The target is a VRR-NUC domain-containing protein, possibly represented here by a single domain. Its site is a surface of helices and loops that mixes hydrophobic and charged side chains. The binder is an 89-residue minibinder. All structures and effects on binding are computed, not measured.

Target sequence: MKQQNVTLSDQCSDIGWSLTEVLAQKHDKRLWSLDGGPAGLPEEVVGQMLVGSGGSVSYCEGGSALLLMKAAALETLSAMNTFGDRIDAVTRYLEAQMTILADHTAEIIETVRCISPDALARNVNELATNSTLGSFFPRVKEEFMLQLFEHLGRDKLADILLAFSAAPYDYRAGWPDLIVIKDGTMKLIEVKTNDKLLDSQLRFARGIGTPMGFDCGVVRLKLAKV

Starting binder sequence: DKLDKFLEEEAVELKFYSKQYGKKFKKSDLKKIAEEVADKNDFNEKSTYKLVKKLVKKKYPKYKNPKLIALVINQVLRLVRAIRKLRKE

In silico complex, binder last:
């Protein structure tokens, strides 16, 4: 009822997220640019700024993390589906699998905690080259998934999947627009222009982001006055 | 029954798609499409995809969202695979 009095800054403070405002040019209703750089959607502009600063950037919200968790659990997800069919595990959304296999969560998490780097890399390649997944996750990159795994490690990835499994259909959404890896650190960045954080984004922050110790923040593009 | 169990697993996703897109689906309709495709005994992946796409669009001609249709096609393709596996057993 009083939610309209809450600012983006208030929301960020409440959940422990940074808020950075960046002056930018607006070219039409959807395209922005920074200081003579190429025009793009807000998240593309911020992502290019971060690439220019030496970051590796994922532009697919939670997609890289969701597919990485699936890659790490793939053998068990495959073995436990009704037909033991690996193609079903590859092509089914992780939130559905974790809901269907809820009674097997502990074993699925243990698979992730024990995966070898070589098995993970093979499974990542399998997911990244699958045409069905490519149509649903068009911006996911194999190279970034491997960098993300190198940063997180299998124990952390298992902890993330465990937290996700508490409410898979809630936690499939709300991930920040960008994941950035630079100099051995990871940051999740939500890009805003006029909007506040959505309920799904606040839910992600409280259920995944904070418990997992993610460094999350908002970059807000603001119009540069002439 | 293995197929019935599999259809209940497919129903988890269908329930979510129905809620997210405001559209209705019956798992029995998807089963019938998958059975018709499996009856052709054509294991070529491209021709199977084309037939599934044709039958899904014929069943839901008013569902226009291309992402929703792609999700339903993927579900039917999994059903075709499941039926084919049962017929080998």
């Amino acid at each position: 009822m009083k939610q309209q009095n809450v600012t983006l800054s208030d929301q960020c403070s409440d959940i422990g997220w940074s808020l950075t405002e960046v002056l930018a040019q607006k070219h039409d209703k959807r395209l922005w640019s920074l200081d003579g750089g190429p025009a793009g959607l807000p998240e593309e502009v911020v992502g290019q700024m971060l690439v220019g600063s030496g970051g590796s950037v994922s532009y697919c919200e939670g997609g890289s993390a969701l597919l990485l968790m699936k890659a790490a659990a793939l053998e068990t997800l495959s073995a436990m589906n009704t037909f033991g069919d690996r193609i079903d595990a590859v092509t089914r959304y992780l939130e559905a699998q974790m809901t269907i296999l809820a009674d097997h969560t502990a074993e699925i998490i243990e698979t992730v905690r024990c995966i070898s780097p070589d098995a993970l890399a093979r499974n990542v390649n399998e997911l990244a080259t699958n045409s069905t997944l490519g149509s649903f996750f068009p911006r996911v990159k194999e190279e970034f998934m491997l960098q993300l795994f190198e940063h997180l490690g299998r124990d952390k990835l298992a902890d993330i999947l465990l937290a996700f499994s508490a409410a898979p259909y809630d936690y499939r959404a709300g991930w920040p627009d960008l994941i950035v890896i630079k100099d051995g650190t990871m940051k999740l960045i939500e890009v805003k222009t006029n909007d506040k954080l959505l309920d799904s984004q606040l839910r992600f922050a409280r259920g995944i982001g904070t418990p997992m110790g993610f460094d999350c923040g908002v970059v807000r593009l603001k119009l540069a006055k002439v | 029954d293995k197929l019935d169990k599999f259809l209940e697993e497919e129903a988890v996703e269908l329930k979510f798609y129905s809620k997210q897109y405001g559209k209705k689906f019956k798992k029995s309709d998807l089963k019938k499409i998958a059975e018709e495709v499996a009856d052709k005994n054509d294991f070529n992946e491209k021709s199977t995809y084309k037939l599934v796409k044709k039958l899904v669009k014929k069943k839901y001609p008013k569902y226009k969202n291309p992402k929703l249709i792609a999700l339903v096609i993927n579900q039917v393709l999994r059903l075709v695979r499941a039926i084919r596996k049962l017929r080998k057993e």

The binder engages the site with helices 1 and 4. Its F6, A82 and L86 gather around target F83, its E10 and E13 form salt bridges with target R92, and its V12 and F16 lie against target Y169. Each variant is built on the running best, initially this starting design, and compared with it.

For K67→L, predicted binding to the target is lower. Neither lysine nor leucine makes a persistent target contact from this helix 4 position, so the contacts do not explain the decline. The mutation is dropped.

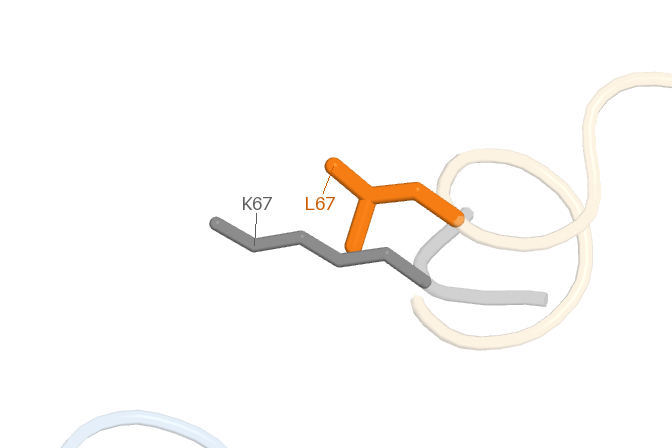
Binder mutation K67→L, with no target residue near enough to draw; close-ups show the old side chain in gray, the new one in orange and target residues in blue. Throughout, dashed lines are the polar contacts of just the one model drawn; only those that persist from model to model count as bonds in the text.

Against the running best, the E9→L + F16→E variant is predicted to bind far more weakly. In helix 1, E9 originally hydrogen-bonds to target T82 and touches I100, while F16 rests against target Y169 and R172. Leucine cannot make that hydrogen bond, and glutamate has no aromatic face. Either loss could matter, but the variant cannot be reliably placed on the target.

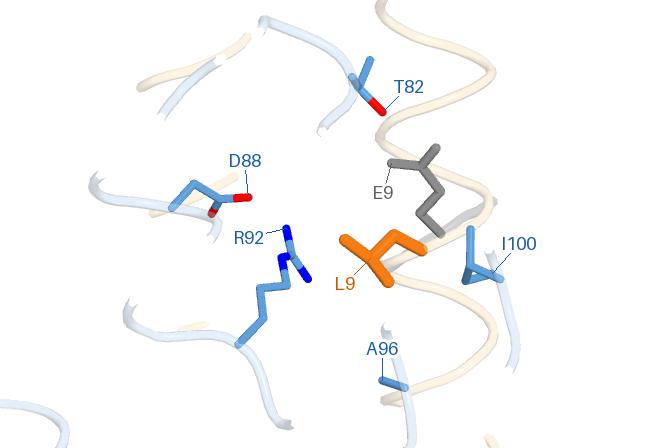
Binder mutation E9→L with target T82, D88, R92, A96 and I100.

The modelled effect of R78→W is strongly unfavorable for binding. R78, in helix 4, lies along target D88 and R92, despite sharing the latter's charge. Tryptophan keeps the R92 contact and hydrogen-bonds to target T91, but leaves D88. Binder N74 also loses its bond to the T91 backbone, and V12 parts from target T99 and I100. A rigid, neutral ring may suit this charged patch less than a flexible arginine.

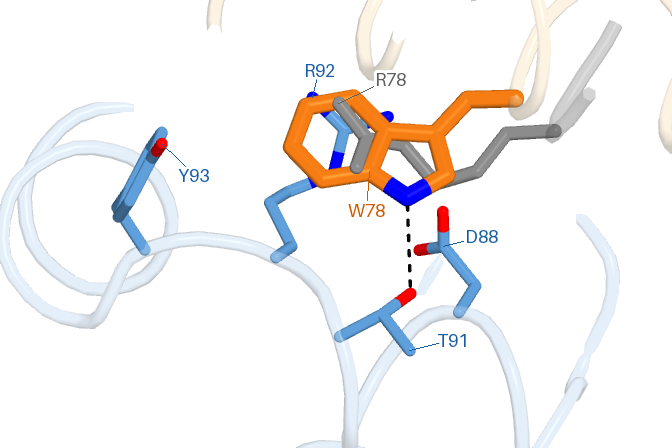
Binder mutation R78→W with target D88, T91, R92 and Y93.

For K5→T + E13→F, predicted binding is about steady. K5 only grazes target T82, and threonine has no lasting contact. Phenylalanine gives up E13's contacts with target R92 and A96 for one with Y93. Binder E9 now pairs with R92, and Y17 hydrogen-bonds to target E95 and R172. These gains may offset the losses, which include V12's contacts with T99 and I100. The starting design remains the running best.

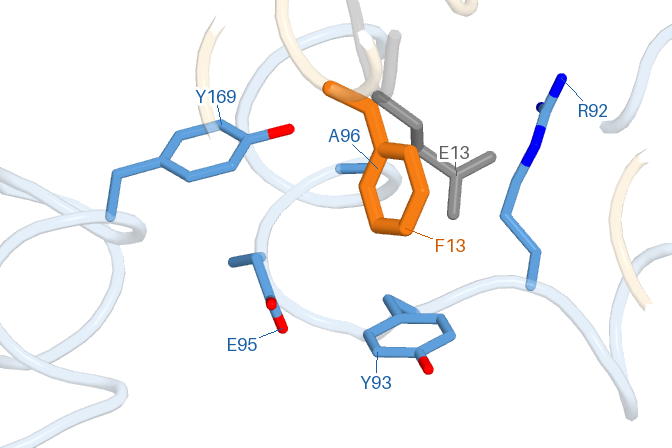
Binder mutation E13→F with target R92, Y93, E95, A96 and Y169.

The R78→S variant is expected to bind much more weakly than the running best. Serine hydrogen-bonds to target D88 but no longer touches R92. Binder E10 and E13 both lose their salt bridges to R92, E10 sits near the like-charged D88, and N74 loses its bond to T91. Since a small residue fails as a large one does, bulk alone is an unlikely explanation; arginine may help organize this cluster of charges.

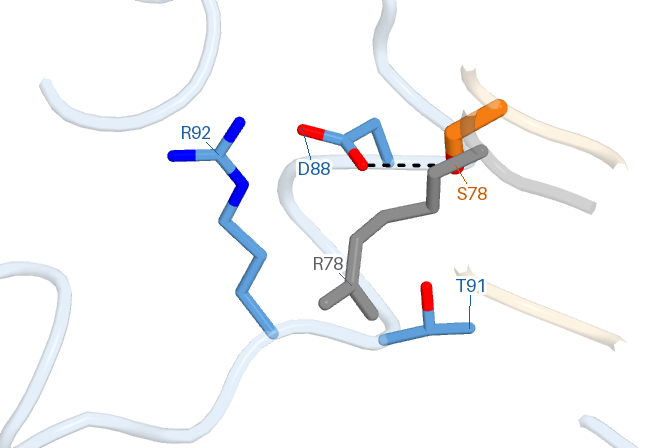
Binder mutation R78→S with target D88, T91 and R92.

E10→Y + R78→Y has a strongly unfavorable effect on computed binding. The pair removes both the glutamate that bridges to target R92 and the arginine lying beside it. No dependable bound arrangement emerges, so the tyrosines' contacts are unknown and their contributions cannot be separated.

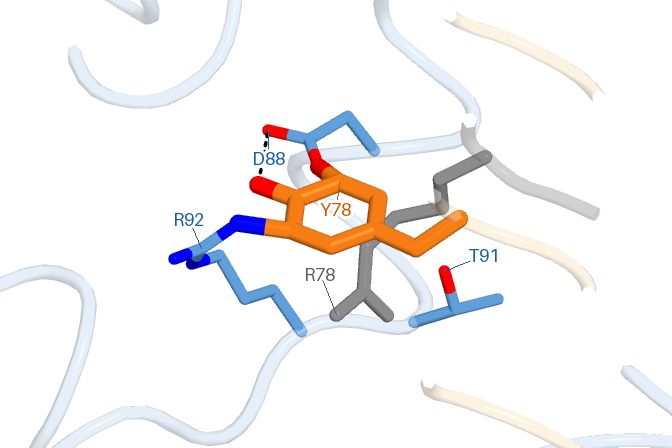
Binder mutation R78→Y with target D88, T91 and R92.

For F6→I, predicted binding is much lower. The helix 1 phenylalanine spans target T82, F83 and D88, whereas isoleucine reaches only the first two. The salt bridge from binder E10 to R92 also disappears, as do the contacts of K2 with T82 and V12 with T99. Hydrophobicity alone seems insufficient here, and the ring's reach and flat shape probably help seat the helix.

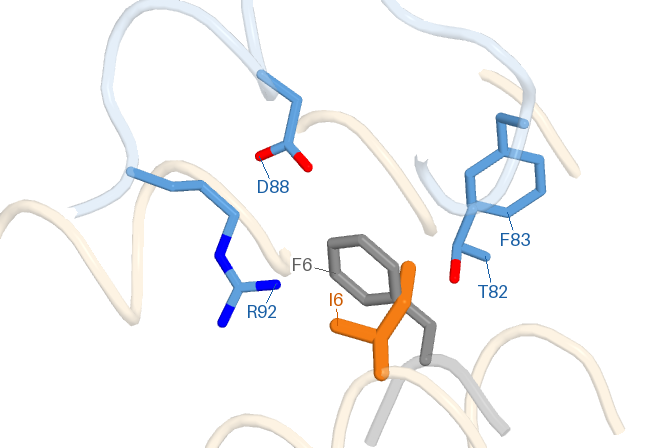
Binder mutation F6→I with target T82, F83, D88 and R92.

Compared with the running best, K2→I + E10→D binds far more weakly in the model. K2, at the start of helix 1, originally lies against target T82 and F83, and E10 pairs with R92. Isoleucine is shorter than lysine and uncharged, while aspartate keeps the charge of glutamate with less reach. The variant's placement is too uncertain to show which change matters.

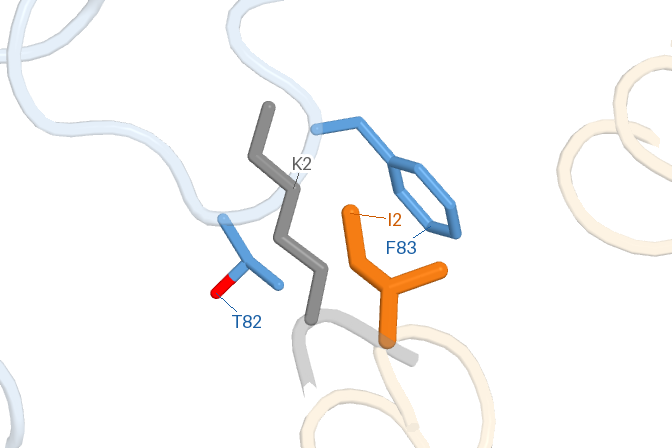
Binder mutation K2→I with target T82 and F83.

The predicted effect of A82→G is strongly unfavorable. The alanine methyl group in helix 4 sits against target F83, which glycine only skims. Binder E9 replaces E10 as the salt-bridge partner of R92, and V12 leaves T99 and I100. The missing methyl probably loosens the fit around F83, and glycine may also destabilize the helix.

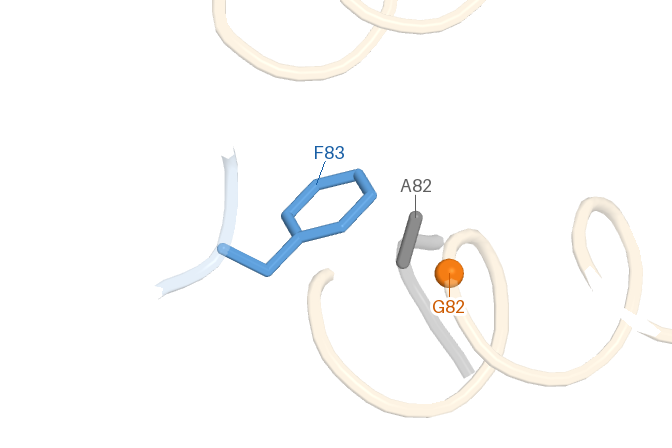
Binder mutation A82→G with target F83.

For Q20→H + L71→R, predicted binding is higher. Position 20 only brushes target R172, before and after. In helix 4, L71 touches target Y93 and F136; arginine keeps the Y93 contact and adds a salt bridge to target E95, although it approaches the like-charged R172. Binder E13 trades its R92 salt bridge for a hydrogen bond to Y169. The E95 pairing is a plausible source of the gain, but neither mutation is tested alone. Both are carried forward in the new running best.

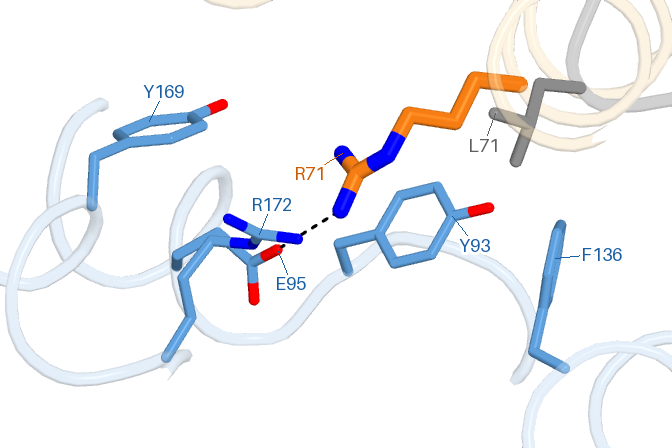
Binder mutation L71→R with target Y93, E95, F136, Y169 and R172.

The R78→Y variant is predicted to bind far more weakly than this running best. Arginine here touches target R92. Tyrosine contacts both T91 and R92 and hydrogen-bonds to the backbone of T91, R92 and Y93, while binder V12 loses T99 and I100. The richer local bonding does not compensate, which again suggests a need for arginine's charge or flexible length.

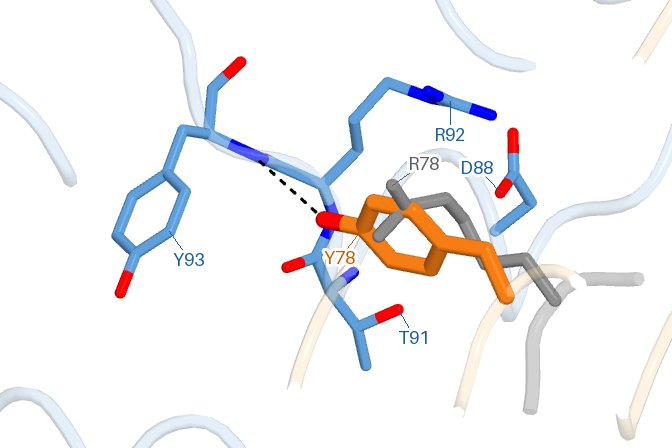
Binder mutation R78→Y with target D88, T91, R92 and Y93.

E13→N + F16→L is strongly unfavorable for modelled binding. Asparagine preserves E13's hydrogen bond to target Y169 but loses A96. Leucine still touches Y169 but, unlike phenylalanine, misses R172, and binder V12 also leaves Y169. The two smaller side chains may cover this part of the site too thinly, though their effects are not separated.

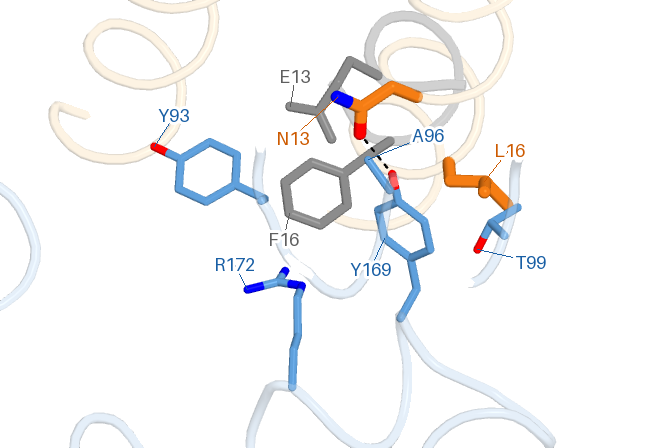
Binder mutations E13→N + F16→L with target Y93, A96, T99, Y169 and R172.

For E9→F + E10→W, computed binding is much lower. Phenylalanine keeps E9's contact with target I100 but not its hydrogen bond to T82. Tryptophan gives up E10's salt bridge to R92 and finds no stable partner. Binder E13 resumes pairing with R92, but this apparently cannot make up for replacing two acids with rings.

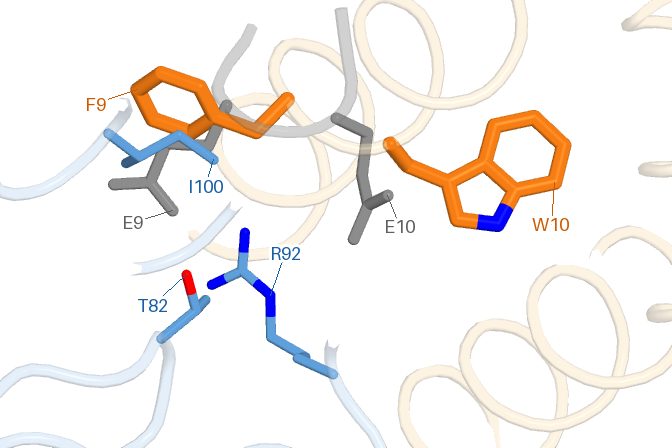
Binder mutations E9→F + E10→W with target T82, R92 and I100.

Relative to the running best, E13→W + H20→Q is expected to bind far more weakly. Tryptophan loses E13's contact with target A96 and its hydrogen bond to Y169, which it now only grazes. The restored glutamine goes beyond histidine's faint contact to hydrogen-bond with target R172. Tryptophan may fit poorly, although phenylalanine is tolerated there in an earlier pair, and the loss of histidine could also contribute.

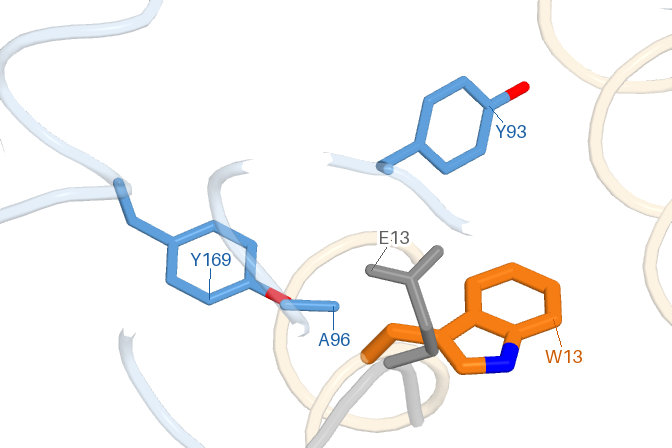
Binder mutation E13→W with target Y93, A96 and Y169.

The predicted effect of N74→E is favorable for binding. In helix 4, asparagine hydrogen-bonds to the backbone of target T91; the longer glutamate instead bonds to target T132 and lies against T132 and F136. Binder R71 gains a hydrogen bond to Y93, E9 pairs with R92, and F6 regains D88, although E13 loses its bond to Y169. The wider engagement plausibly explains the gain, and the mutation is kept.

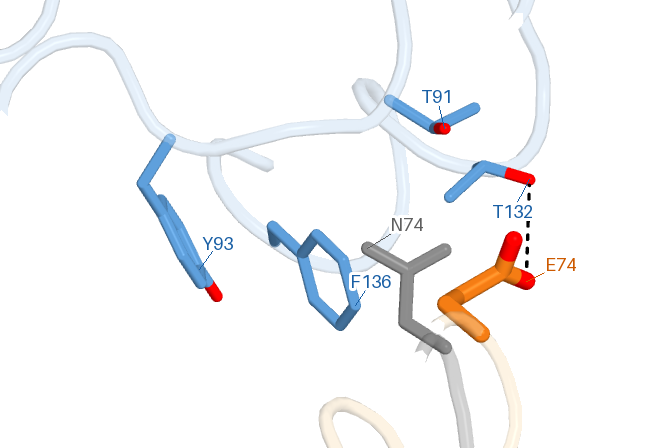
Binder mutation N74→E with target T91, Y93, T132 and F136.

The best design overall is therefore Q20→H + L71→R + N74→E. It is predicted to bind better than the starting design, and its interface is modelled with confidence.

Final binder sequence: DKLDKFLEEEAVELKFYSKHYGKKFKKSDLKKIAEEVADKNDFNEKSTYKLVKKLVKKKYPKYKNPKLIARVIEQVLRLVRAIRKLRKE

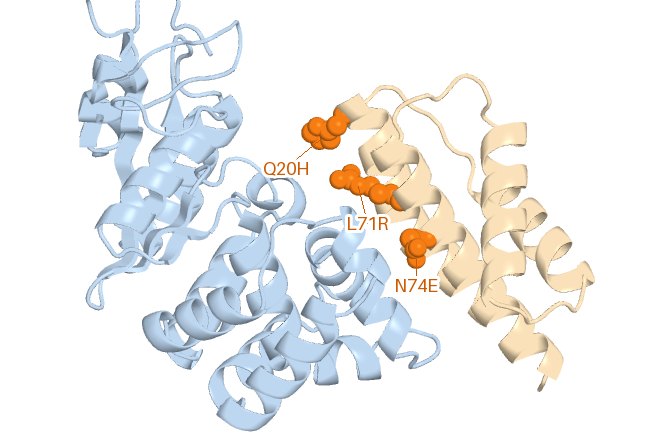
The final complex, with the target in pale blue, the binder in pale orange and side chains that differ from the start as orange spheres.

For this target, the predictions favor close hydrophobic packing around target F83, with phenylalanine at binder position 6 and alanine at 82, flanked by K2, K85 and L86. In the charged region, they favor arginine at 78 beside target D88, T91 and R92, and glutamates at 9 and 10 within reach of R92. Binder V12 and F16 cover target Y169 and its neighbors. The evidence for 9, 10 and 16 comes only from paired mutations, and V12 is never varied.

Near target Y93, T132 and F136, the predictions favor long side chains that can both pack and hydrogen-bond: glutamate at 74 and, as tested alongside H20, arginine at 71. They disfavor isoleucine at 6, glycine at 82, leucine at 67, and tryptophan, tyrosine or serine at 78, even when a replacement forms new hydrogen bonds of its own.